Interviewer: Which surface of the target does the binder cover?

Designer: A patch of strands, loops and a helix end, rich in aromatic and acidic side chains, on the divalent-cation tolerance protein CutA from Actinomycetes. All structures and binding changes here are computed predictions, not observations.

Interviewer: The binder is a nanobody, and both chains are numbered sequentially.

Target: MTAENVVVTTTTDSEDAARSLAAGAIEARLGACAQVLGPVTSVYRWEGAVQTEPEWRVEIKTTARRSEELTAHLLEHHTYDTPEVITTPITGGSPAYLSWLAEETR

Starting binder: QVQLQESGGGLVQAGGSLRLSCAVSGSSLRNYAMGWYRQAPGKQREFVASITSTGRTKYRDSVKGRFTISRDNAKNTVYLQMNSLKPEDTAVYYCNARITPPHSSKVEEEYWGQGTQVTVSS

Predicted structure:
């Protein structure tokens, strides 16, 4: 069983870019709610060395039906060469919220 | 060392087409995000098109639908197909190669070609 609702997560290296991605996704009705969190500390290995960078995380709640289009939208508007755009299932939640989520991403 | 060599520029009438090439030597193209920029006399260099190492493309709004960027990793070459050319496309076109880490837009390595002239007559 694939989840009917998902969170699509991406990150940027500026708060303004994160806010722009969030707003664009909601305006296009590709997500119902987007949350901008940050700064967070991203720790990752690249070219043999551990990097530490501040980022802003965007979490967008949507339906599985819209998630591929949302991913394409985020990639199109992203500034990174290799952006993180990942999908995590919502395995449950309050029924009224999930109904609203489905209605806003129809 | 990485070197970029553009070719394919020239004089063309409005409405015509040109295909620019950018040959990469000194490293494999597959590791780089590649781009085309242009500069008209007296203006700042401006973004035209880019293609990530994985093939995802982006375009300046004024060229969408008319220009197509592509990469051929086996030939170590990037192309810019320019259709429906307009006089405002007249510029020197520069090939760009860059590496940025994941989780950052900071450019770690960047290289530029010497440019190729494109002139579109009305």
């Amino acid at each position: 069983m694939t989840a009917e609702n998902v969170v699509v997560t991406t990150t940027t290296d500026s708060e303004d870019a994160a806010r722009s991605l969030a707003a664009g996704a909601i305006e296009a009705r590709l997500g119902a709610c987007a949350q901008v969190l940050g700064p967070v500390t991203s720790v990752y290995r690249w070219e043999g060395a551990v990097q530490t960078e501040p980022e802003w995380r965007v979490e967008i709640k949507t339906t599985a039906r819209r998630s591929e289009e949302l991913t394409a939208h985020l990639l199109e508007h992203h500034t990174y060469d290799t952006p993180e755009v990942i999908t995590t299932p919502i395995t449950g939640g309050s029924p009224a919220y999930l109904s609203w989520l489905a209605e806003e991403t129809r | 060392q990485v070197q970029l060599q553009e070719s394919g520029g020239g004089l063309v009438q409005a409405g015509g087409s040109l295909r620019l090439s950018c040959a990469v030597s000194g490293s494999s193209l597959r590791n780089y995000a590649m781009g085309w920029y242009r500069q008209a006399p007296g203006k700042q260099r401006e973004f035209v098109a880019s293609i990530t190492s994985t093939g995802r493309t982006k375009y300046r709004d004024s060229v969408k639908g008319r220009f197509t960027i592509s990469r051929d990793n086996a030939k170590n070459t990037v192309y810019l197909q320019m259709n429906s050319l307009k006089p405002e496309d007249t510029a020197v076109y520069y090939c760009n190669a860059r590496i940025t880490p994941p989780h950052s837009s900071k450019v770690e390595e960047e290289y530029w070609g010497q440019g190729t002239q494109v002139t579109v007559s009305s």

What does T52S/R56K do in CDR2?

Designer: It makes a far poorer predicted binder, with no reliable pose. Originally, binder T52 grazes target D81 and binder R56 rests on target L75. Both replacements are smaller, which may loosen that fit.

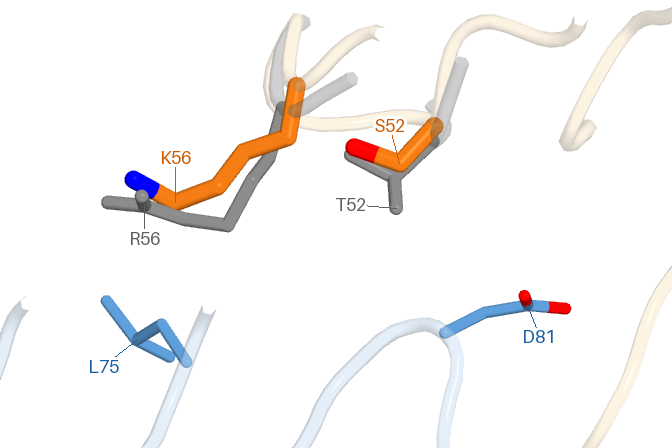
T52S/R56K near target L75 and D81, with old side chains gray, new ones orange and target residues blue. Each close-up shows one of several predicted models, with close polar atoms joined by dashes; the discussion ignores those that don't recur across predictions.

Interviewer: And T52H/T100N/H103Y?

Designer: A much poorer predicted binder, whose position is uncertain. Both threonines make only light contact, but CDR3's H103 lies against target Y44, E55 and E84, hydrogen-bonding to E55. Tyrosine may be too long there.

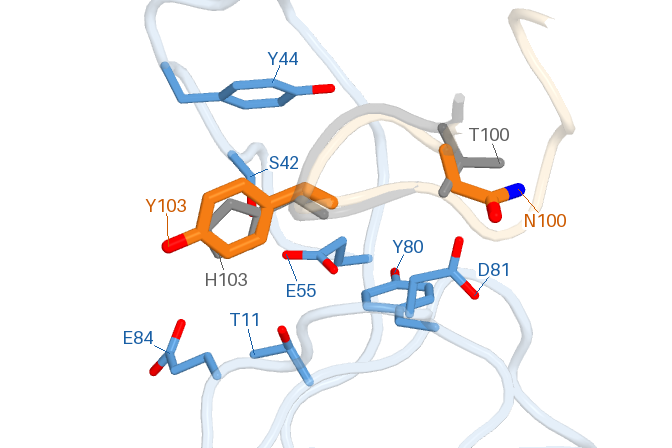
T100N/H103Y near target Y44, E55, D81 and E84.

Interviewer: What about K58I/P101D/P102A?

Designer: This is a far poorer predicted binder, without a dependable pose. Isoleucine cannot supply binder K58's hydrogen bond to the target H78 backbone. The prolines cover target Y44 and W46, rings that aspartate and little alanine probably suit less.

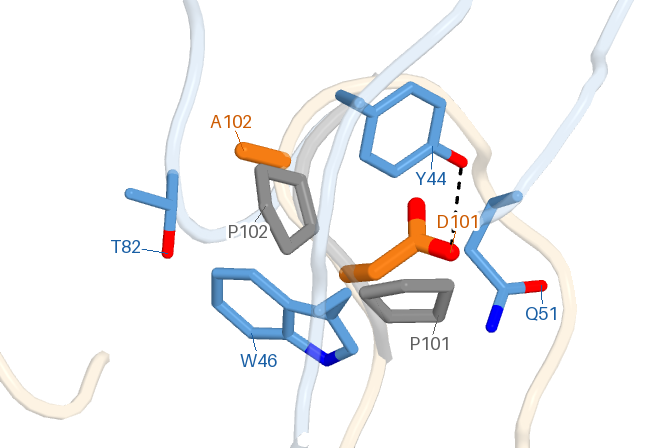
P101D/P102A near target Y44 and W46.

Interviewer: How does R56K/I99R/K106I fare?

Designer: It too is a much poorer predicted binder, with no trustworthy placement. The edits alter the residue on target L75, put charge where isoleucine meets target W46, and remove a salt bridge to target E53. Any could matter.

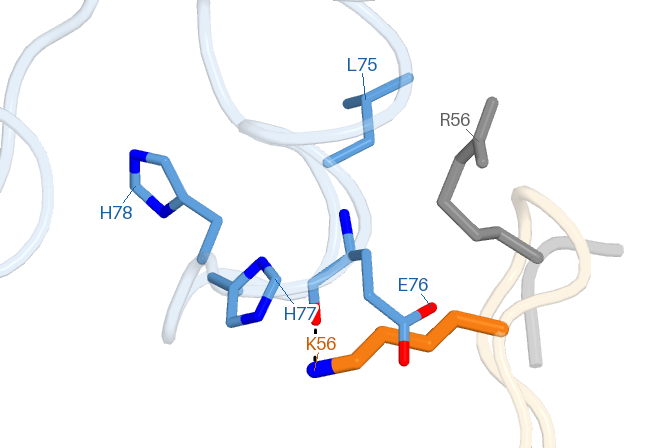
R56K beside target L75 through H78.

Interviewer: And P101W/S105M?

Designer: The result is a far poorer predicted binder, its pose unresolved. Tryptophan adds bulk where proline meets target Y44 and W46, and methionine lacks the hydroxyl with which binder S105 bonds to target D13.

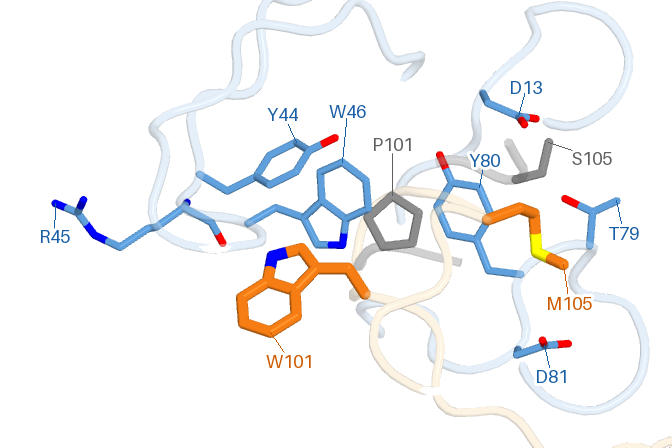
P101W/S105M near target D13, Y44, W46 and Y80.

Interviewer: What comes of R30S/P101R/P102I?

Designer: A better predicted binder, and the new running best. Binder R101 keeps proline's contact with target Y44 and W46, adding a hydrogen bond to Q51 and a salt bridge to E53. Binder I102 also covers both rings, reaches target T82, and forms a backbone hydrogen bond to Y44, plausibly because it has the amide hydrogen proline lacks. CDR1 position 30 makes no lasting contact either way.

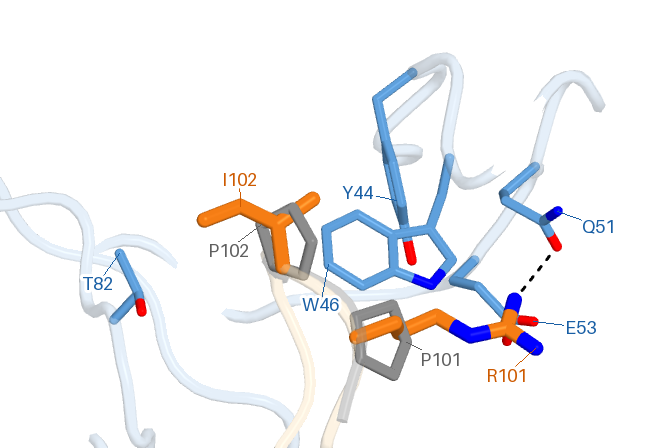
P101R/P102I near target Y44, W46, Q51, E53 and T82.

Interviewer: What does T100Q/E108M add?

Designer: It gives a better predicted binder and is carried forward. Threonine only brushes the target, whereas the longer glutamine hydrogen-bonds to the backbone of target T79 and D81 and lies against Y80. Methionine gives up a hydrogen bond to target W46 but removes a negative charge near E47, possibly easing repulsion.

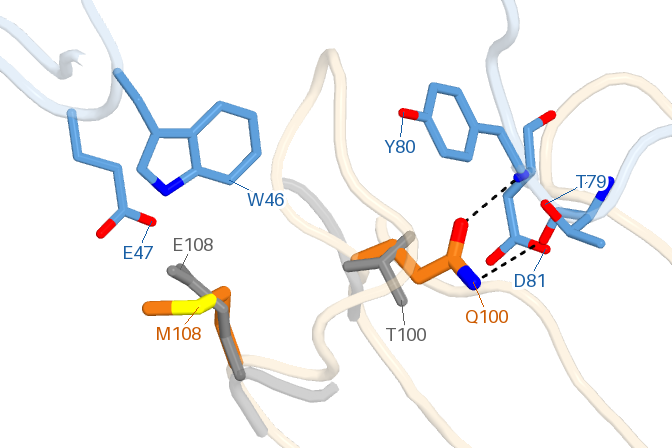
T100Q/E108M near target W46, E47, T79, Y80 and D81.

Interviewer: And R101H/S104R/S105N?

Designer: That is a poorer predicted binder than the running best. Histidine still bonds to target Q51 but loses arginine's links to E53 and the Y44 hydrogen bond. Asparagine retains only the backbone bond to target D13, and binder position 104 stays peripheral.

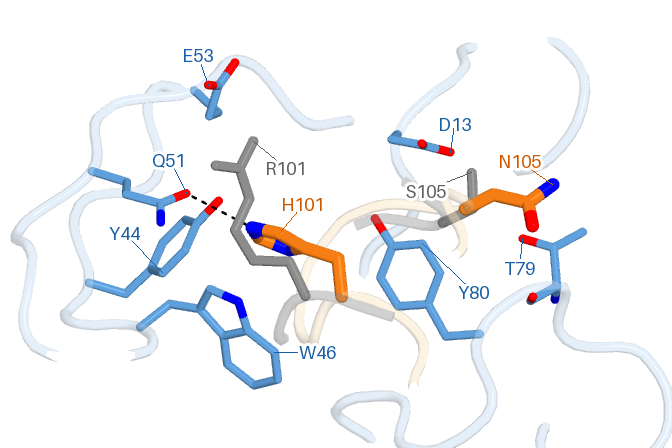
R101H/S105N near target D13, Y44, Q51 and E53.

Interviewer: How about T52V/I99L?

Designer: The pair makes a poorer predicted binder. Valine, like threonine, sits on target D81, and leucine keeps target W46 while adding E47. However, binder Q100 trades its backbone partners, target T79 and D81, for T82, suggesting a shifted loop.

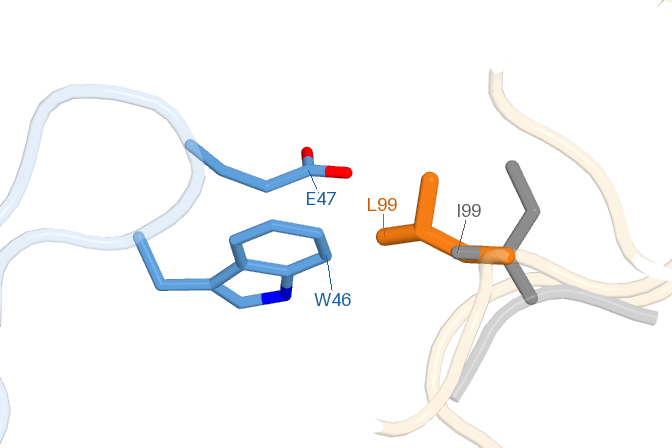
I99L beside target W46 and E47.

Interviewer: What happens with A33I/I102T?

Designer: The design is a poorer predicted binder. In CDR1, isoleucine presses closer to target D81 than alanine does. But binder T102 keeps only target T82, losing Y44 and W46, probably because it is too small and polar to cover them.

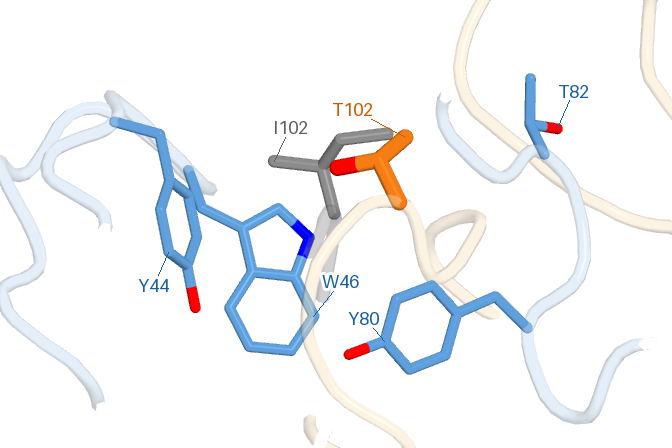
I102T near target Y44, W46 and T82.

Interviewer: And K58A/S105F?

Designer: A far poorer predicted binder, with no convincing pose. Alanine cannot replace lysine's hydrogen bonds to the backbone of target E76 and H78, nor phenylalanine the serine hydroxyl's bond to target D13.

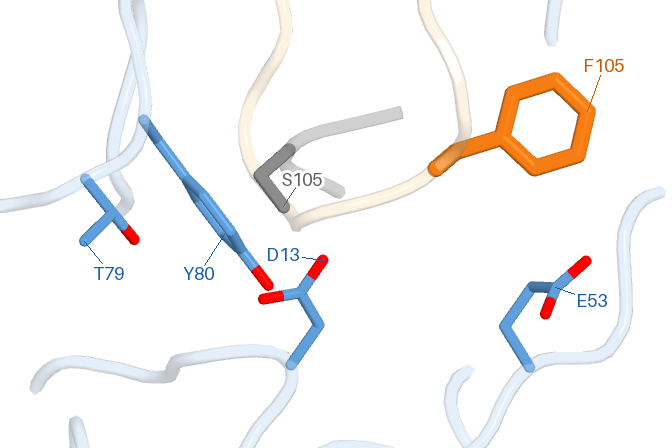
S105F, laid onto the earlier design's pose, near target D13, T79 and Y80.

Interviewer: Where does A33P/I99A land?

Designer: It is a poorer predicted binder. Proline firms up contact with target D81, but alanine no longer reaches target W46, and binder R101 stops resting on target Y44. Reduced aromatic coverage may be the cost.

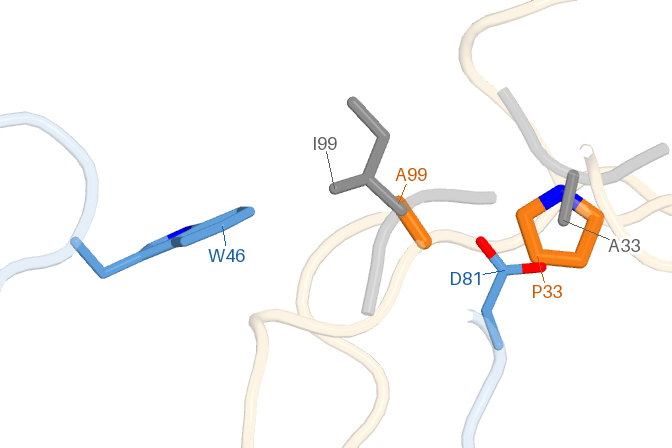
A33P/I99A near target W46 and D81.

Interviewer: What about T52V/K106E?

Designer: This better predicted binder becomes the running best. The edited positions' contacts don't explain why: 52 stays on target D81, and 106 still skims target D13. Elsewhere, binder K58 gains a hydrogen bond to the target L75 backbone and framework K64 pairs with target E76, though binder R101 loses its bond to target Y44. T52V also appears in a poorer design, so its own effect is unclear.

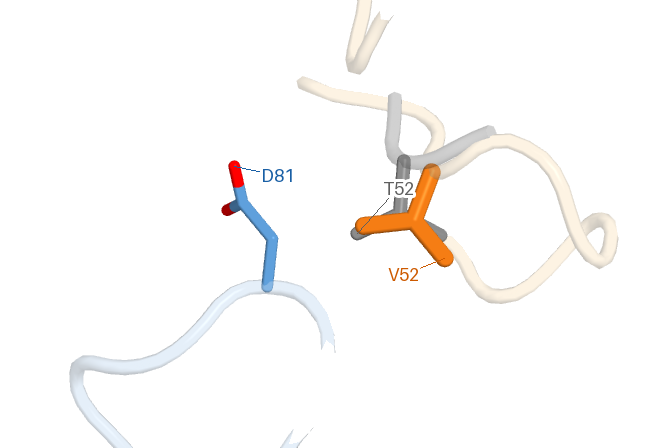
T52V beside target D81.

Interviewer: And R101Y/S104L?

Designer: Here we get a far poorer predicted binder. Tyrosine only grazes target W46, giving up arginine's hold on Y44 and Q51, while position 104 remains marginal. Binder I102 also loses its backbone bond to target Y44, so the loop seems unseated.

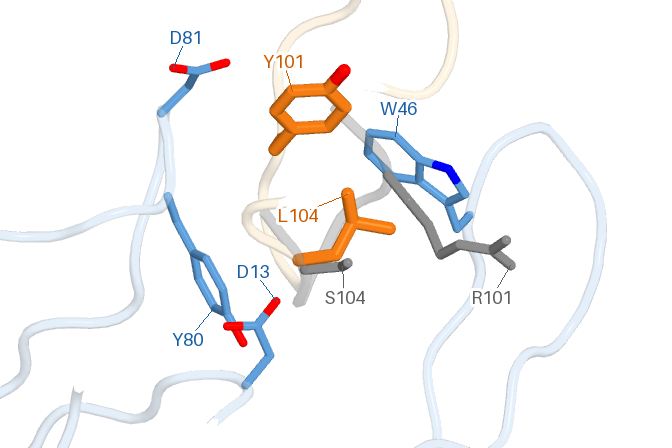
R101Y/S104L, with the old binder laid onto the new pose, near target D13, W46, Y80 and D81.

Interviewer: What does Q100Y/H103R do?

Designer: It yields a poorer predicted binder. Arginine turns histidine's contacts with target E55 and E84 into salt bridges and bonds to T11. But tyrosine lacks glutamine's bonds to the target backbone, and binder R98 loses its salt bridge to target D81. Those losses may outweigh the gains.

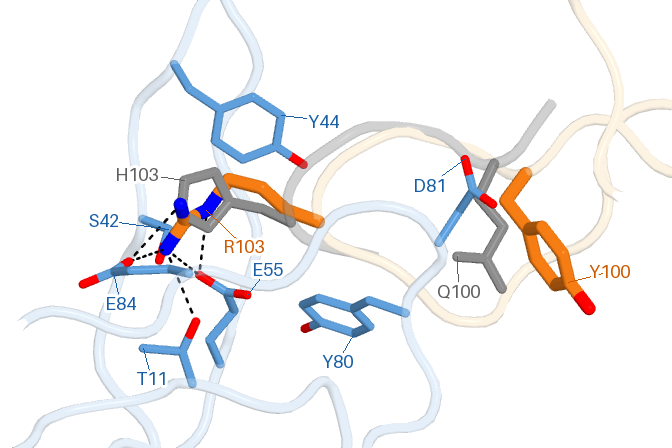
Q100Y/H103R near target T11, E55, Y80, D81 and E84.

Interviewer: And H103R/S105R?

Designer: Also a poorer predicted binder. Binder R103 forms the same salt bridges, and R105 replaces serine's side-chain bond to target D13 with another. Binder A33 and Q100 lose contact with target D81 and Y80 respectively. Burying long, charged side chains may cost more than pairing them returns.

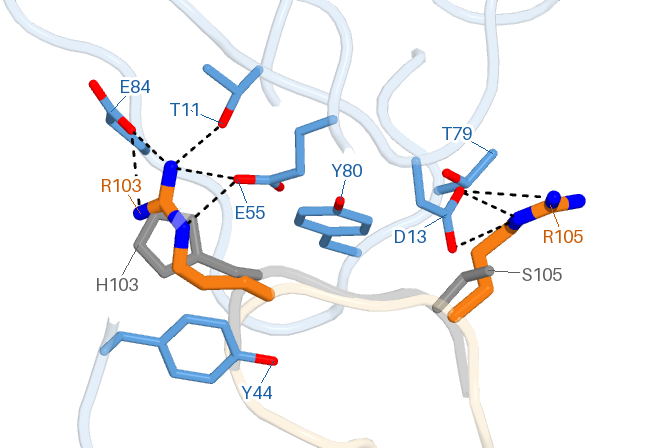
H103R/S105R near target D13, E55, Y80 and E84.

Interviewer: Which design is best overall?

Designer: The one carrying R30S/T52V/T100Q/P101R/P102I/K106E/E108M, a far better predicted binder than the start, with a confidently modelled interface.

Final binder: QVQLQESGGGLVQAGGSLRLSCAVSGSSLSNYAMGWYRQAPGKQREFVASIVSTGRTKYRDSVKGRFTISRDNAKNTVYLQMNSLKPEDTAVYYCNARIQRIHSSEVMEEYWGQGTQVTVSS

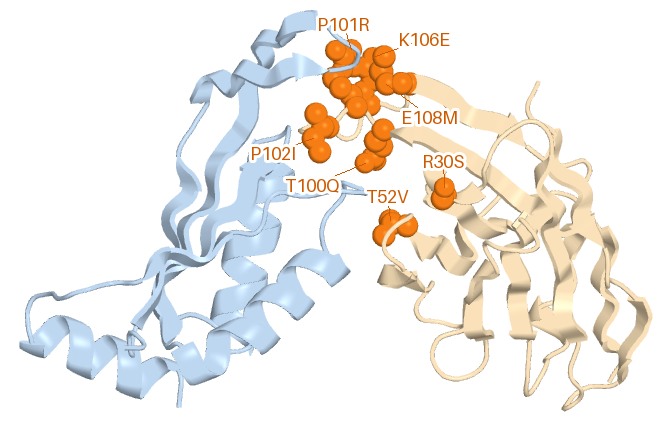
The final complex, with target pale blue, binder pale orange and side chains that differ from the start as orange spheres.

Interviewer: So what does this target want?

Designer: The predictions favor a CDR3 that covers target Y44 and W46, using isoleucine at binder positions 99 and 102 and, at 101, an arginine long enough to bond to target Q51. They favor well-fitted hydrogen bonders too: binder Q100 for the target T79 and D81 backbone, H103 for target E55, and S105 for target D13. Binder R56 and K58 hold the target backbone at the helix end, while binder K64 and R98 pair with target E76 and D81.

Since the edits come in groups, individual credit is inferred. Still, the predictions disfavor shrinking binder 99 or 102, replacing K58, placing large aromatics at 100 or 101, and enlarging 103 or 105, even when that adds salt bridges.